The target is a protein acetyllysine N-acetyltransferase from the Terrabacteria group, possibly a single domain of it.

Target sequence: MVISDPVEAAEELARAMRGRRTLAITGAGVSTDSGLPDYRGQGTTEKPSITYDMFVADPMWQRWVWQRNHETWRQFEALKPSGAHVAIARLEEAGAVTGVATQNIDGLHTKAGSRSVWELHGSFARVHCLDCGARFPRGEYAAYLEALNPGWPQYDRDPAVLATADRAEAEASTFRVAPCPVCGGLVKPDVVFFGESLPTSMGDAMGAARDCEVALVAGSSLVVSTGMWIVRQAYAAGATLAIINYGPTAADPLADIRIDAGVSPTLSALADLL

Starting minibinder: DYEDVYMFIMYNIARYVEMNYDEPISEEKEEEIYDLVEDSVEDAYNKGLVKNKEEKKKLTEELIEEIKEILQ

This is the structural model for those sequences.
């Protein structure tokens, strides 16, 4: 049965979740209220991806990736958590949610106060050195990039496009990449690239899925997605599946509770009850 | 083993689809994609054709070309 009223939905969710371990699984729909632009598939042709091997092997692609990353940083840094992010953090603090596995790279669950966060695709908010393993916040690295590229423009675009290849622009790029401040080596965004090995967060999320009694999907269609792998693992382990998504999802046939309503108002009402 | 191979390939396919498509995919097309990937990976694995990272990447790229046709 599909519930379309946020208050009714919150009551049904609370009944399913009370006294049980719940894993939250989130996608782009929890970030819509935060103002992140979505450039995916809007009347565009296929966009090739920069692969991990391309980035590691070729300074041209290193410059291109970091140029695109730099150009979106200020917009990304300014994002604020949505009501959904806040509600999930409140649910964790109350003991109702054990953690969140997210398809999103925006870092907004952590910004909202969530402590157990498994970022399935990595994070735009962190970087690491491929040579020495040093890890640090993206904002710290931003200062180095700004010093090398004074006045370089910023754009309002989805950081998820940062791995999109444009060979002609990459060849023309004069962007300067900052070396690792510890060892001088190659710094990479913590965002997972095409062809890269699965992040440890994926394995950790799969483990959390095996342990949960309720899997709560919020703001993801789950269509050919890493979130669907987490859902399948929880379902195979016998978890109750609840889905909050405006519009259909790939896991609708498996849902015990299906909510076709706004993610933020539903989760906020739920957090008030638990 | 087979599960590790499948996870690598499917993870990269899911990343590709999510990065390049934002429209709802019908249940029929989604089933077609999962069937394609499962059949292809099982066949390649049983024939010893996905033993290293480069071979897994190659199969992934081939599957993506077929998936583009499904998603048209």

All structures and binding changes described here are computed predictions, not experimental observations.

The first step is K56Q, in the binder's third helix, and predicted affinity rises. Neither lysine nor glutamine makes a lasting contact with the target here. Binder Phe8 newly rests against target Gly195, but the contacts do not explain how removing this positive charge helps. The Gln56 design becomes the incumbent, the best so far and the basis for the next substitution.

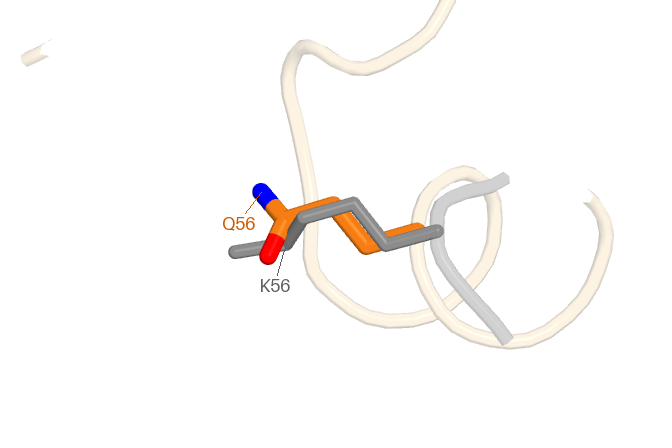
K56Q, with the old side chain gray and the new one orange; target residues, blue in close-ups, are too distant to appear here. The close-ups each come from a single predicted structure, whose polar contacts are dashed; some don't hold up in repeat predictions, and the text doesn't count them.

N12Q, in the first helix, is expected to enhance affinity. Binder Asn12 lies against target Phe194 and hydrogen-bonds to the backbone of target Gly195. Glutamine preserves both interactions, packs against Gly195 and also bonds to the backbone of target Glu196. Its extra methylene probably lets the same amide group reach further along this target loop. Gln12 is kept.

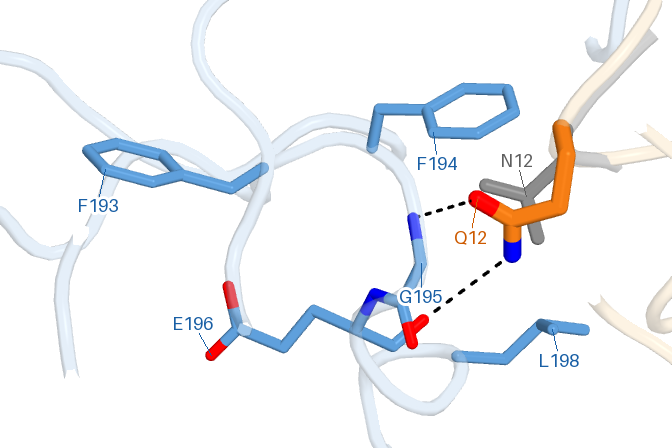
N12Q beside target Phe194, Gly195 and Glu196.

With A14L in the first helix and E27F in the second, the design scores far above the incumbent. Binder Ala14 touches only target Ser225, whereas leucine also reaches Val224, Thr226 and Trp229. Binder Glu27 has no stable partner on the target, but phenylalanine settles against target Pro253 and Leu254. Both substitutions plausibly help by burying nonpolar surface, although their shares cannot be separated. Both are carried forward.

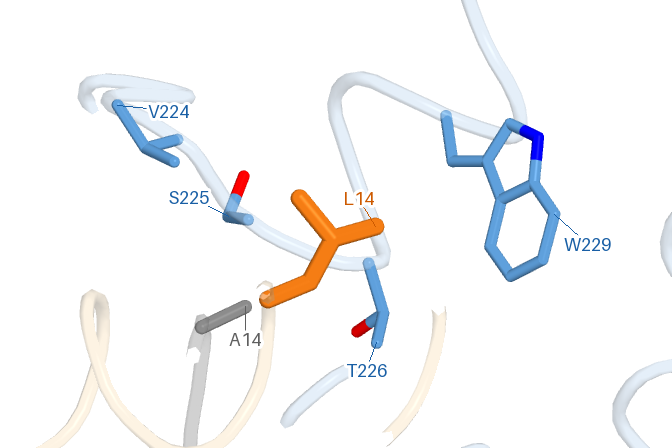
A14L among target Val224, Ser225, Thr226 and Trp229.

F8L, in the first helix, is disfavored by the calculation. The ring of binder Phe8 rests on target Ser197, while leucine only grazes target Leu198. Both side chains are hydrophobic, so the reach and flat face of the ring may be what matters against this loop. Phe8 stays.

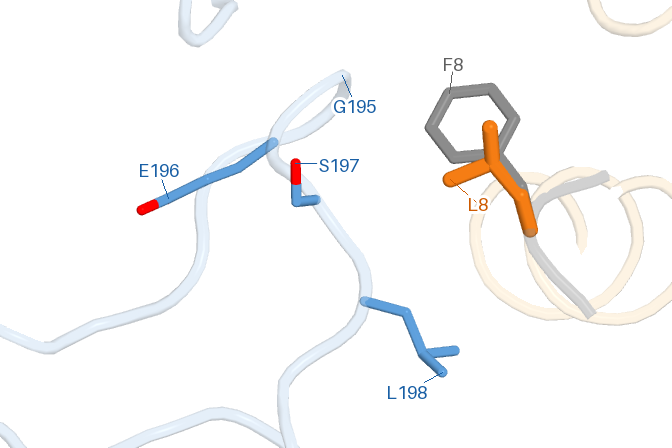
F8L near target Gly195, Ser197 and Leu198.

The next step pairs E18I, in the first helix, with E23D, in the following loop, and predicted affinity falls sharply. Binder Glu18 forms a salt bridge with target Arg40 and hydrogen bonds with target Gln103 and His121. An isoleucine side chain can do neither, and retains only the packing against target Ser225. Binder Glu23 has just a glancing contact to lose, so the broken polar network is the likelier cause, though the pair does not isolate it. Neither substitution is kept.

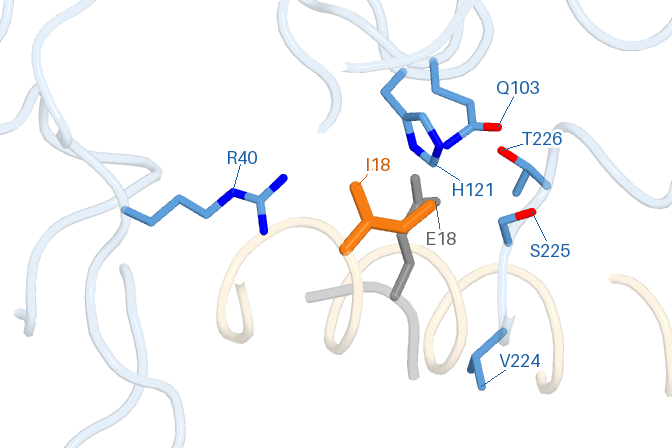
E18I with target Arg40, Gln103, His121 and Ser225.

Together, R15L in the first helix and E30Q in the second are predicted to destabilize the complex. Like binder Arg15, leucine lies against target His121, but the hydrogen bond to the backbone of target Val192 disappears. Binder Gln30 preserves the bond that glutamate makes to the backbone of target Val224, and trades contact with target Ala250 for Met228. The missing donor at position 15 is a reasonable suspect, although binder Lys68 also loses its salt bridge with target Glu46. The incumbent stands.

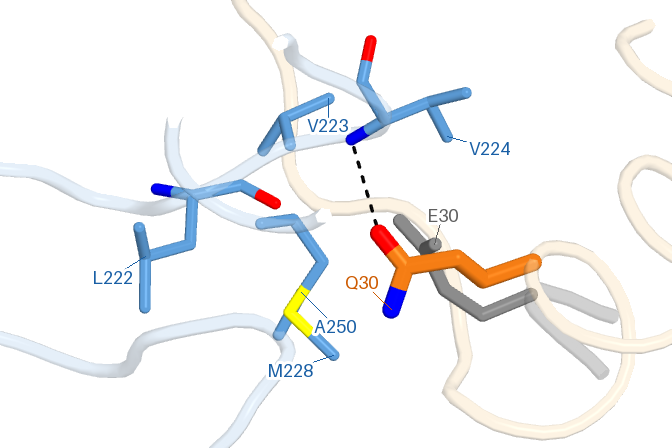
E30Q near target Val224, Met228 and Ala250.

Q12Y leaves predicted affinity about where it was. Tyrosine maintains the bonds to the target backbone at Gly195 and Glu196, adds one at Phe193, and spreads over target Val192, Phe194 and Leu198. Meanwhile, binder Phe8 leaves target Ser197, and binder Asn20 loses its bond to the backbone of target Lys47. The local gains may be offset by these losses, which is why one residue's contacts can be a poor guide to the whole design. Gln12 remains.

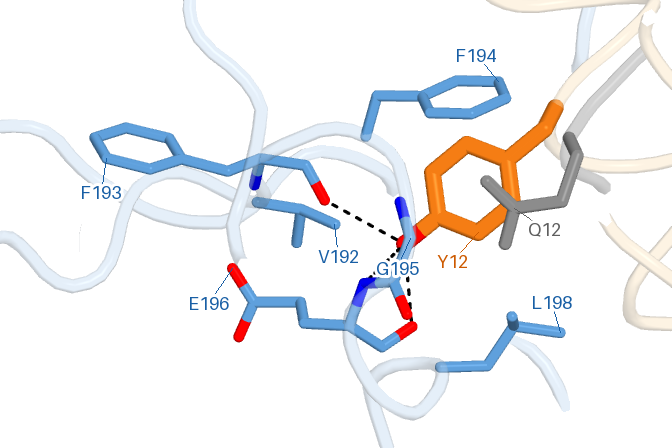
Q12Y along the target loop that includes Val192, Phe194, Gly195 and Glu196.

E30M scores below the incumbent. Methionine stays against target Val224 and exchanges target Ala250 for Met228, but the hydrogen bond to the Val224 backbone is gone. Binder Tyr34 also acquires new contacts with target Ser225 and Trp229. It is tempting to blame the lost bond, yet the packing changes too, and these contacts do not settle the cause. The substitution is dropped.

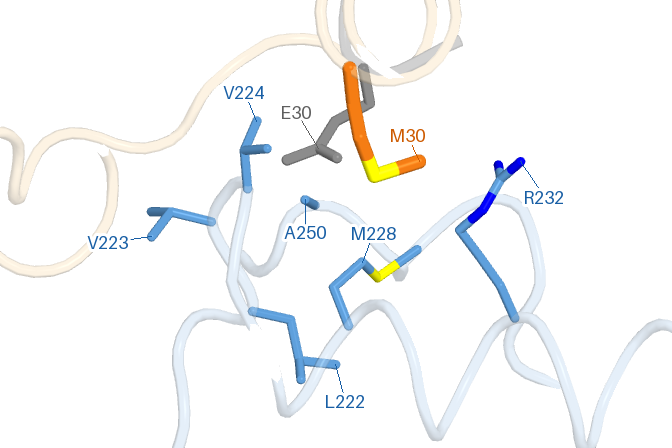
E30M with target Val224, Met228 and Ala250.

Combining E18L with K57M, in the third helix, is expected to reduce affinity. Binder Leu18 merely brushes target Arg40 and His121, giving up the glutamate's salt bridge and hydrogen bonds. Binder Met57 lies on target Phe194 and Gly195 but cannot replace the lysine's salt bridge with target Asp53. Each substitution trades a complementary charge for a nonpolar group, so either could contribute, and neither is retained.

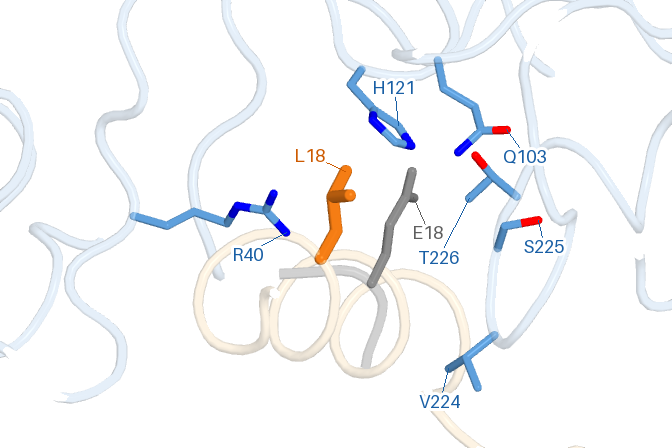
E18L near target Arg40, Gln103 and His121.

F27H and Y34L, both in the second helix, are strongly disfavored by the calculation. The smaller, more polar histidine loses the hold that binder Phe27 has on target Pro253 and Leu254. Binder Tyr34 bonds to the backbone of target Trp229 and leans on target Arg232, whereas leucine hardly reaches that arginine. The helix seems to lose support at both positions, in unknown proportions. The incumbent is unchanged.

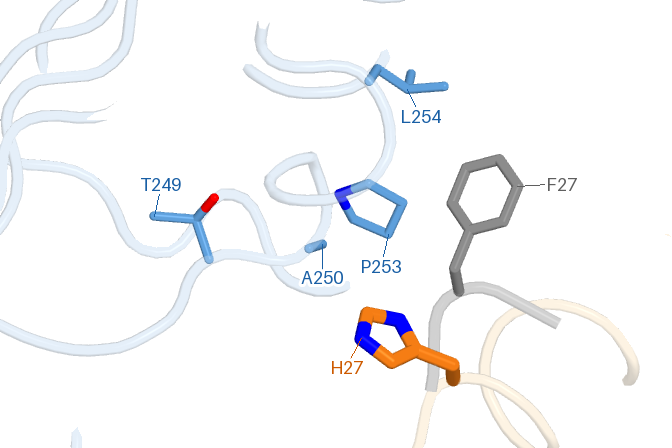
F27H beside target Ala250, Pro253 and Leu254.

When L14D is made along with Y34F, predicted affinity falls steeply. Binder Asp14 gains a hydrogen bond to target His121 but gives up the leucine's contacts with target Thr226 and Trp229, and binder Glu18 loses its bond to target Gln103. Binder Phe34 still touches target Arg232, without the tyrosine's hydrogen bond. Stripping water from a carboxylate is costly, so placing one where leucine packed is a plausible cause, though this step cannot clear Y34F. The pair is discarded.

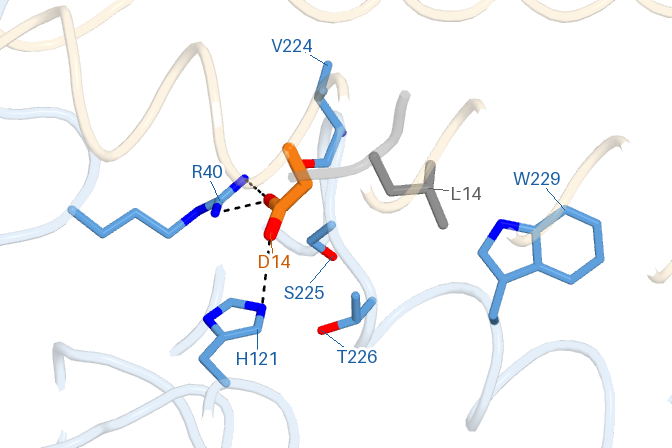
L14D among target His121, Val224, Ser225, Thr226 and Trp229.

E30W is predicted to destabilize the complex greatly. Tryptophan lies on target Ser225 and Met228, abandoning the glutamate's contacts with target Val224 and Ala250. The disturbance spreads to the first helix: binder Leu14 and Val17 both lose target Val224, and binder Glu18 loses its bond to target Gln103. This pattern suggests that the indole is too bulky for the site and displaces its neighbors. Glu30 stays.

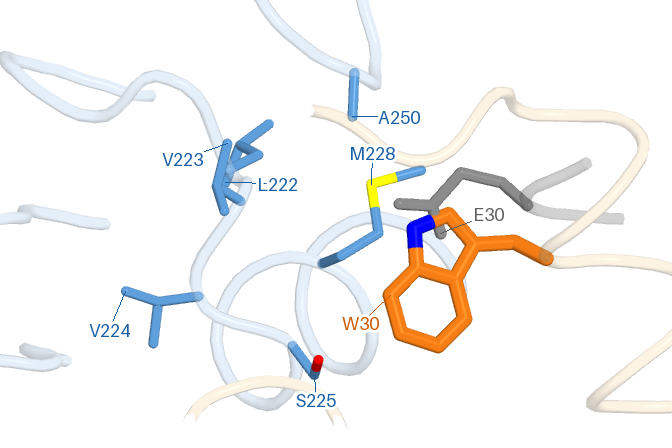
E30W with target Val224, Ser225, Met228 and Ala250.

When R15W is made along with Y34F, the design scores above the incumbent. Binder Trp15 keeps both of the arginine's interactions, packing against target His121 and bonding to the backbone of target Val192. Unlike leucine, tryptophan has a side-chain NH to donate. Binder Phe34 loses the tyrosine's hydrogen bond but now contacts target Met228 and Trp229 as well as Arg232, and binder Tyr11 gains a bond to target His121.

Broader packing with the Val192 bond intact may explain the gain. Y34F has now appeared in both a losing and a winning pair, so its own effect is uncertain, and neither substitution can take sole credit. Both enter the incumbent.

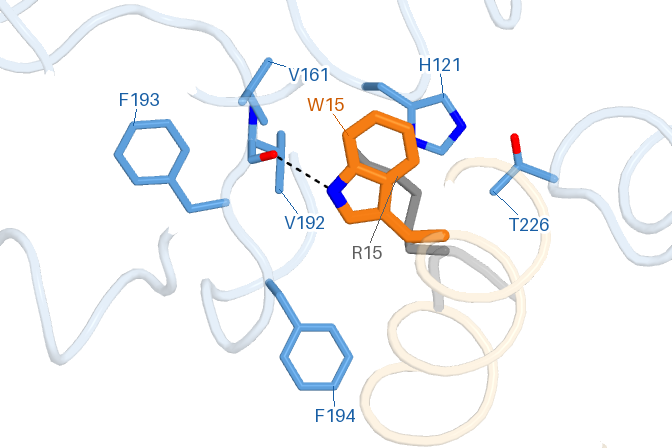
R15W near target His121, Val192 and Phe194.

F27Y scores about level with the new incumbent. Tyrosine retains the packing on target Pro253 and Leu254 and adds target Met228, while the backbone of binder Tyr21 loses a bond to target Arg40. The benzene ring common to both side chains probably does the useful work, with little net effect from the hydroxyl. Phe27 is retained.

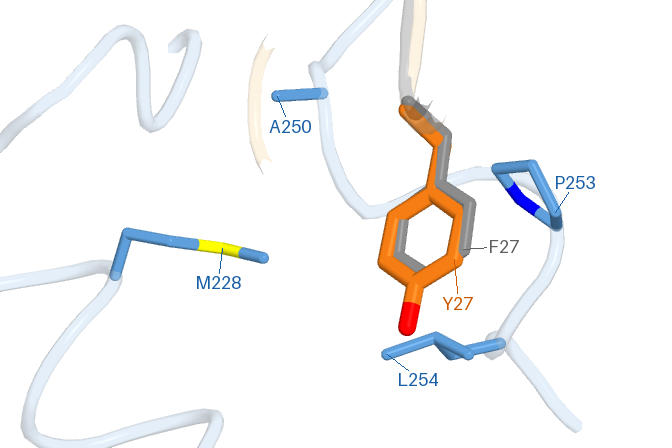
F27Y beside target Met228, Pro253 and Leu254.

L14G, together with D22H in the loop after the first helix, is expected to reduce affinity substantially. Glycine only skims target Val224, Ser225 and Thr226 and no longer reaches Trp229. It also tends to weaken helices. Binder His22 keeps the aspartate's contact with target Arg40 and removes a negative charge from beside target Asp38, which in principle should be welcome. The loss of binder Leu14 therefore looks the more likely cause, and any benefit from D22H is hidden. Neither is adopted.

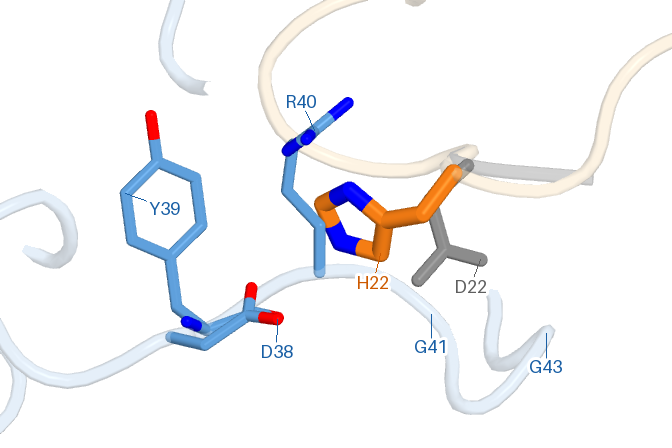
D22H near target Asp38, Arg40 and Gly41.

With E30Q, this time alone, predicted affinity is essentially unchanged. Glutamine reproduces the glutamate's packing on target Val223, Val224, Met228 and Ala250, keeps the Val224 backbone bond and adds one to the backbone of target Leu222. A negative charge appears unnecessary here. That also points toward R15L as the trouble in the earlier pair, although the incumbent has since changed. Glu30 remains.

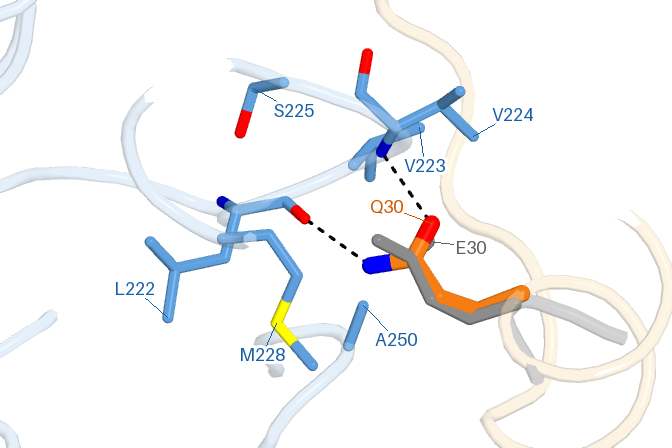
E30Q among target Leu222, Val223, Val224, Met228 and Ala250.

E30V is neither favored nor disfavored by the calculation. Valine touches only target Met228 and makes no hydrogen bond to target Val224. That bond thus seems dispensable, at least with binder Trp15 and Phe34 present, and its loss is a doubtful explanation for the methionine result. The incumbent keeps Glu30.

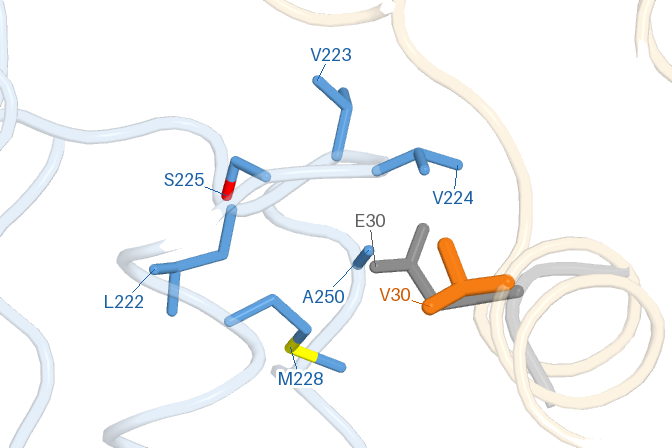
E30V with target Val224, Met228 and Ala250.

The best design overall is the incumbent established by R15W and Y34F, which also carries K56Q, N12Q, A14L and E27F. Its predicted affinity is far above that of the starting design, and its interface is modelled with confidence.

Final sequence: DYEDVYMFIMYQILWYVEMNYDEPISFEKEEEIFDLVEDSVEDAYNKGLVKNKEEQKKLTEELIEEIKEILQ

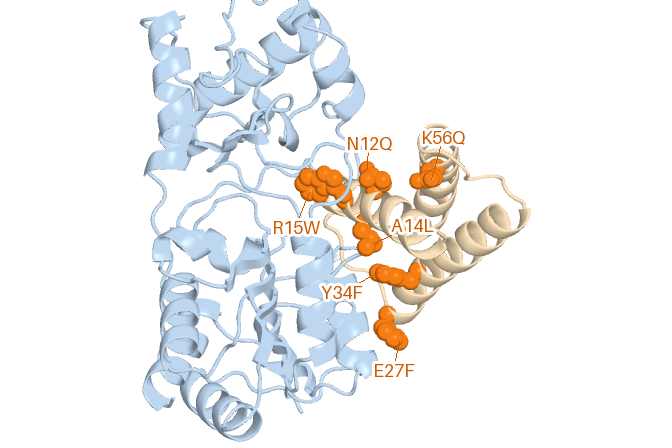
The final complex, with the target pale blue, the binder pale orange and the side chains that differ from the start shown as orange spheres.

Against this target, the predictions favor a first helix that combines nonpolar packing with well-placed polar groups. Binder position 14 appears to need a hydrophobic side chain such as leucine, reaching from target Val224 to Trp229, and position 18 a glutamate directed at target Arg40, Gln103 and His121. Along the target loop from Val192 to Leu198, binder position 8 prefers phenylalanine to leucine, position 12 suits glutamine or tyrosine, both long enough to bond to the backbone of target Glu196, and position 15 seems to suit a large hydrogen-bond donor such as tryptophan. Binder Tyr6, Met7 and Met10 cover target Trp229, and binder Tyr11 packs broadly around target His121 and Leu198, though no step tests these.

On the second helix, the favored designs place phenylalanine or tyrosine at position 27 against target Pro253 and Leu254, and an aromatic ring at position 34 beside target Arg232. Position 30 accepts glutamate, glutamine or valine. The third helix supplies Thr60 and Ile64 against target Phe194, and Lys57 and Lys68 opposite target Asp53 and Glu46, respectively.

The calculations argue against methionine and especially tryptophan at binder position 30. With less certainty, because the evidence comes from paired substitutions, they also argue against aspartate or glycine at 14, aliphatic replacements at 15 or 18, and smaller side chains at 27 and 34.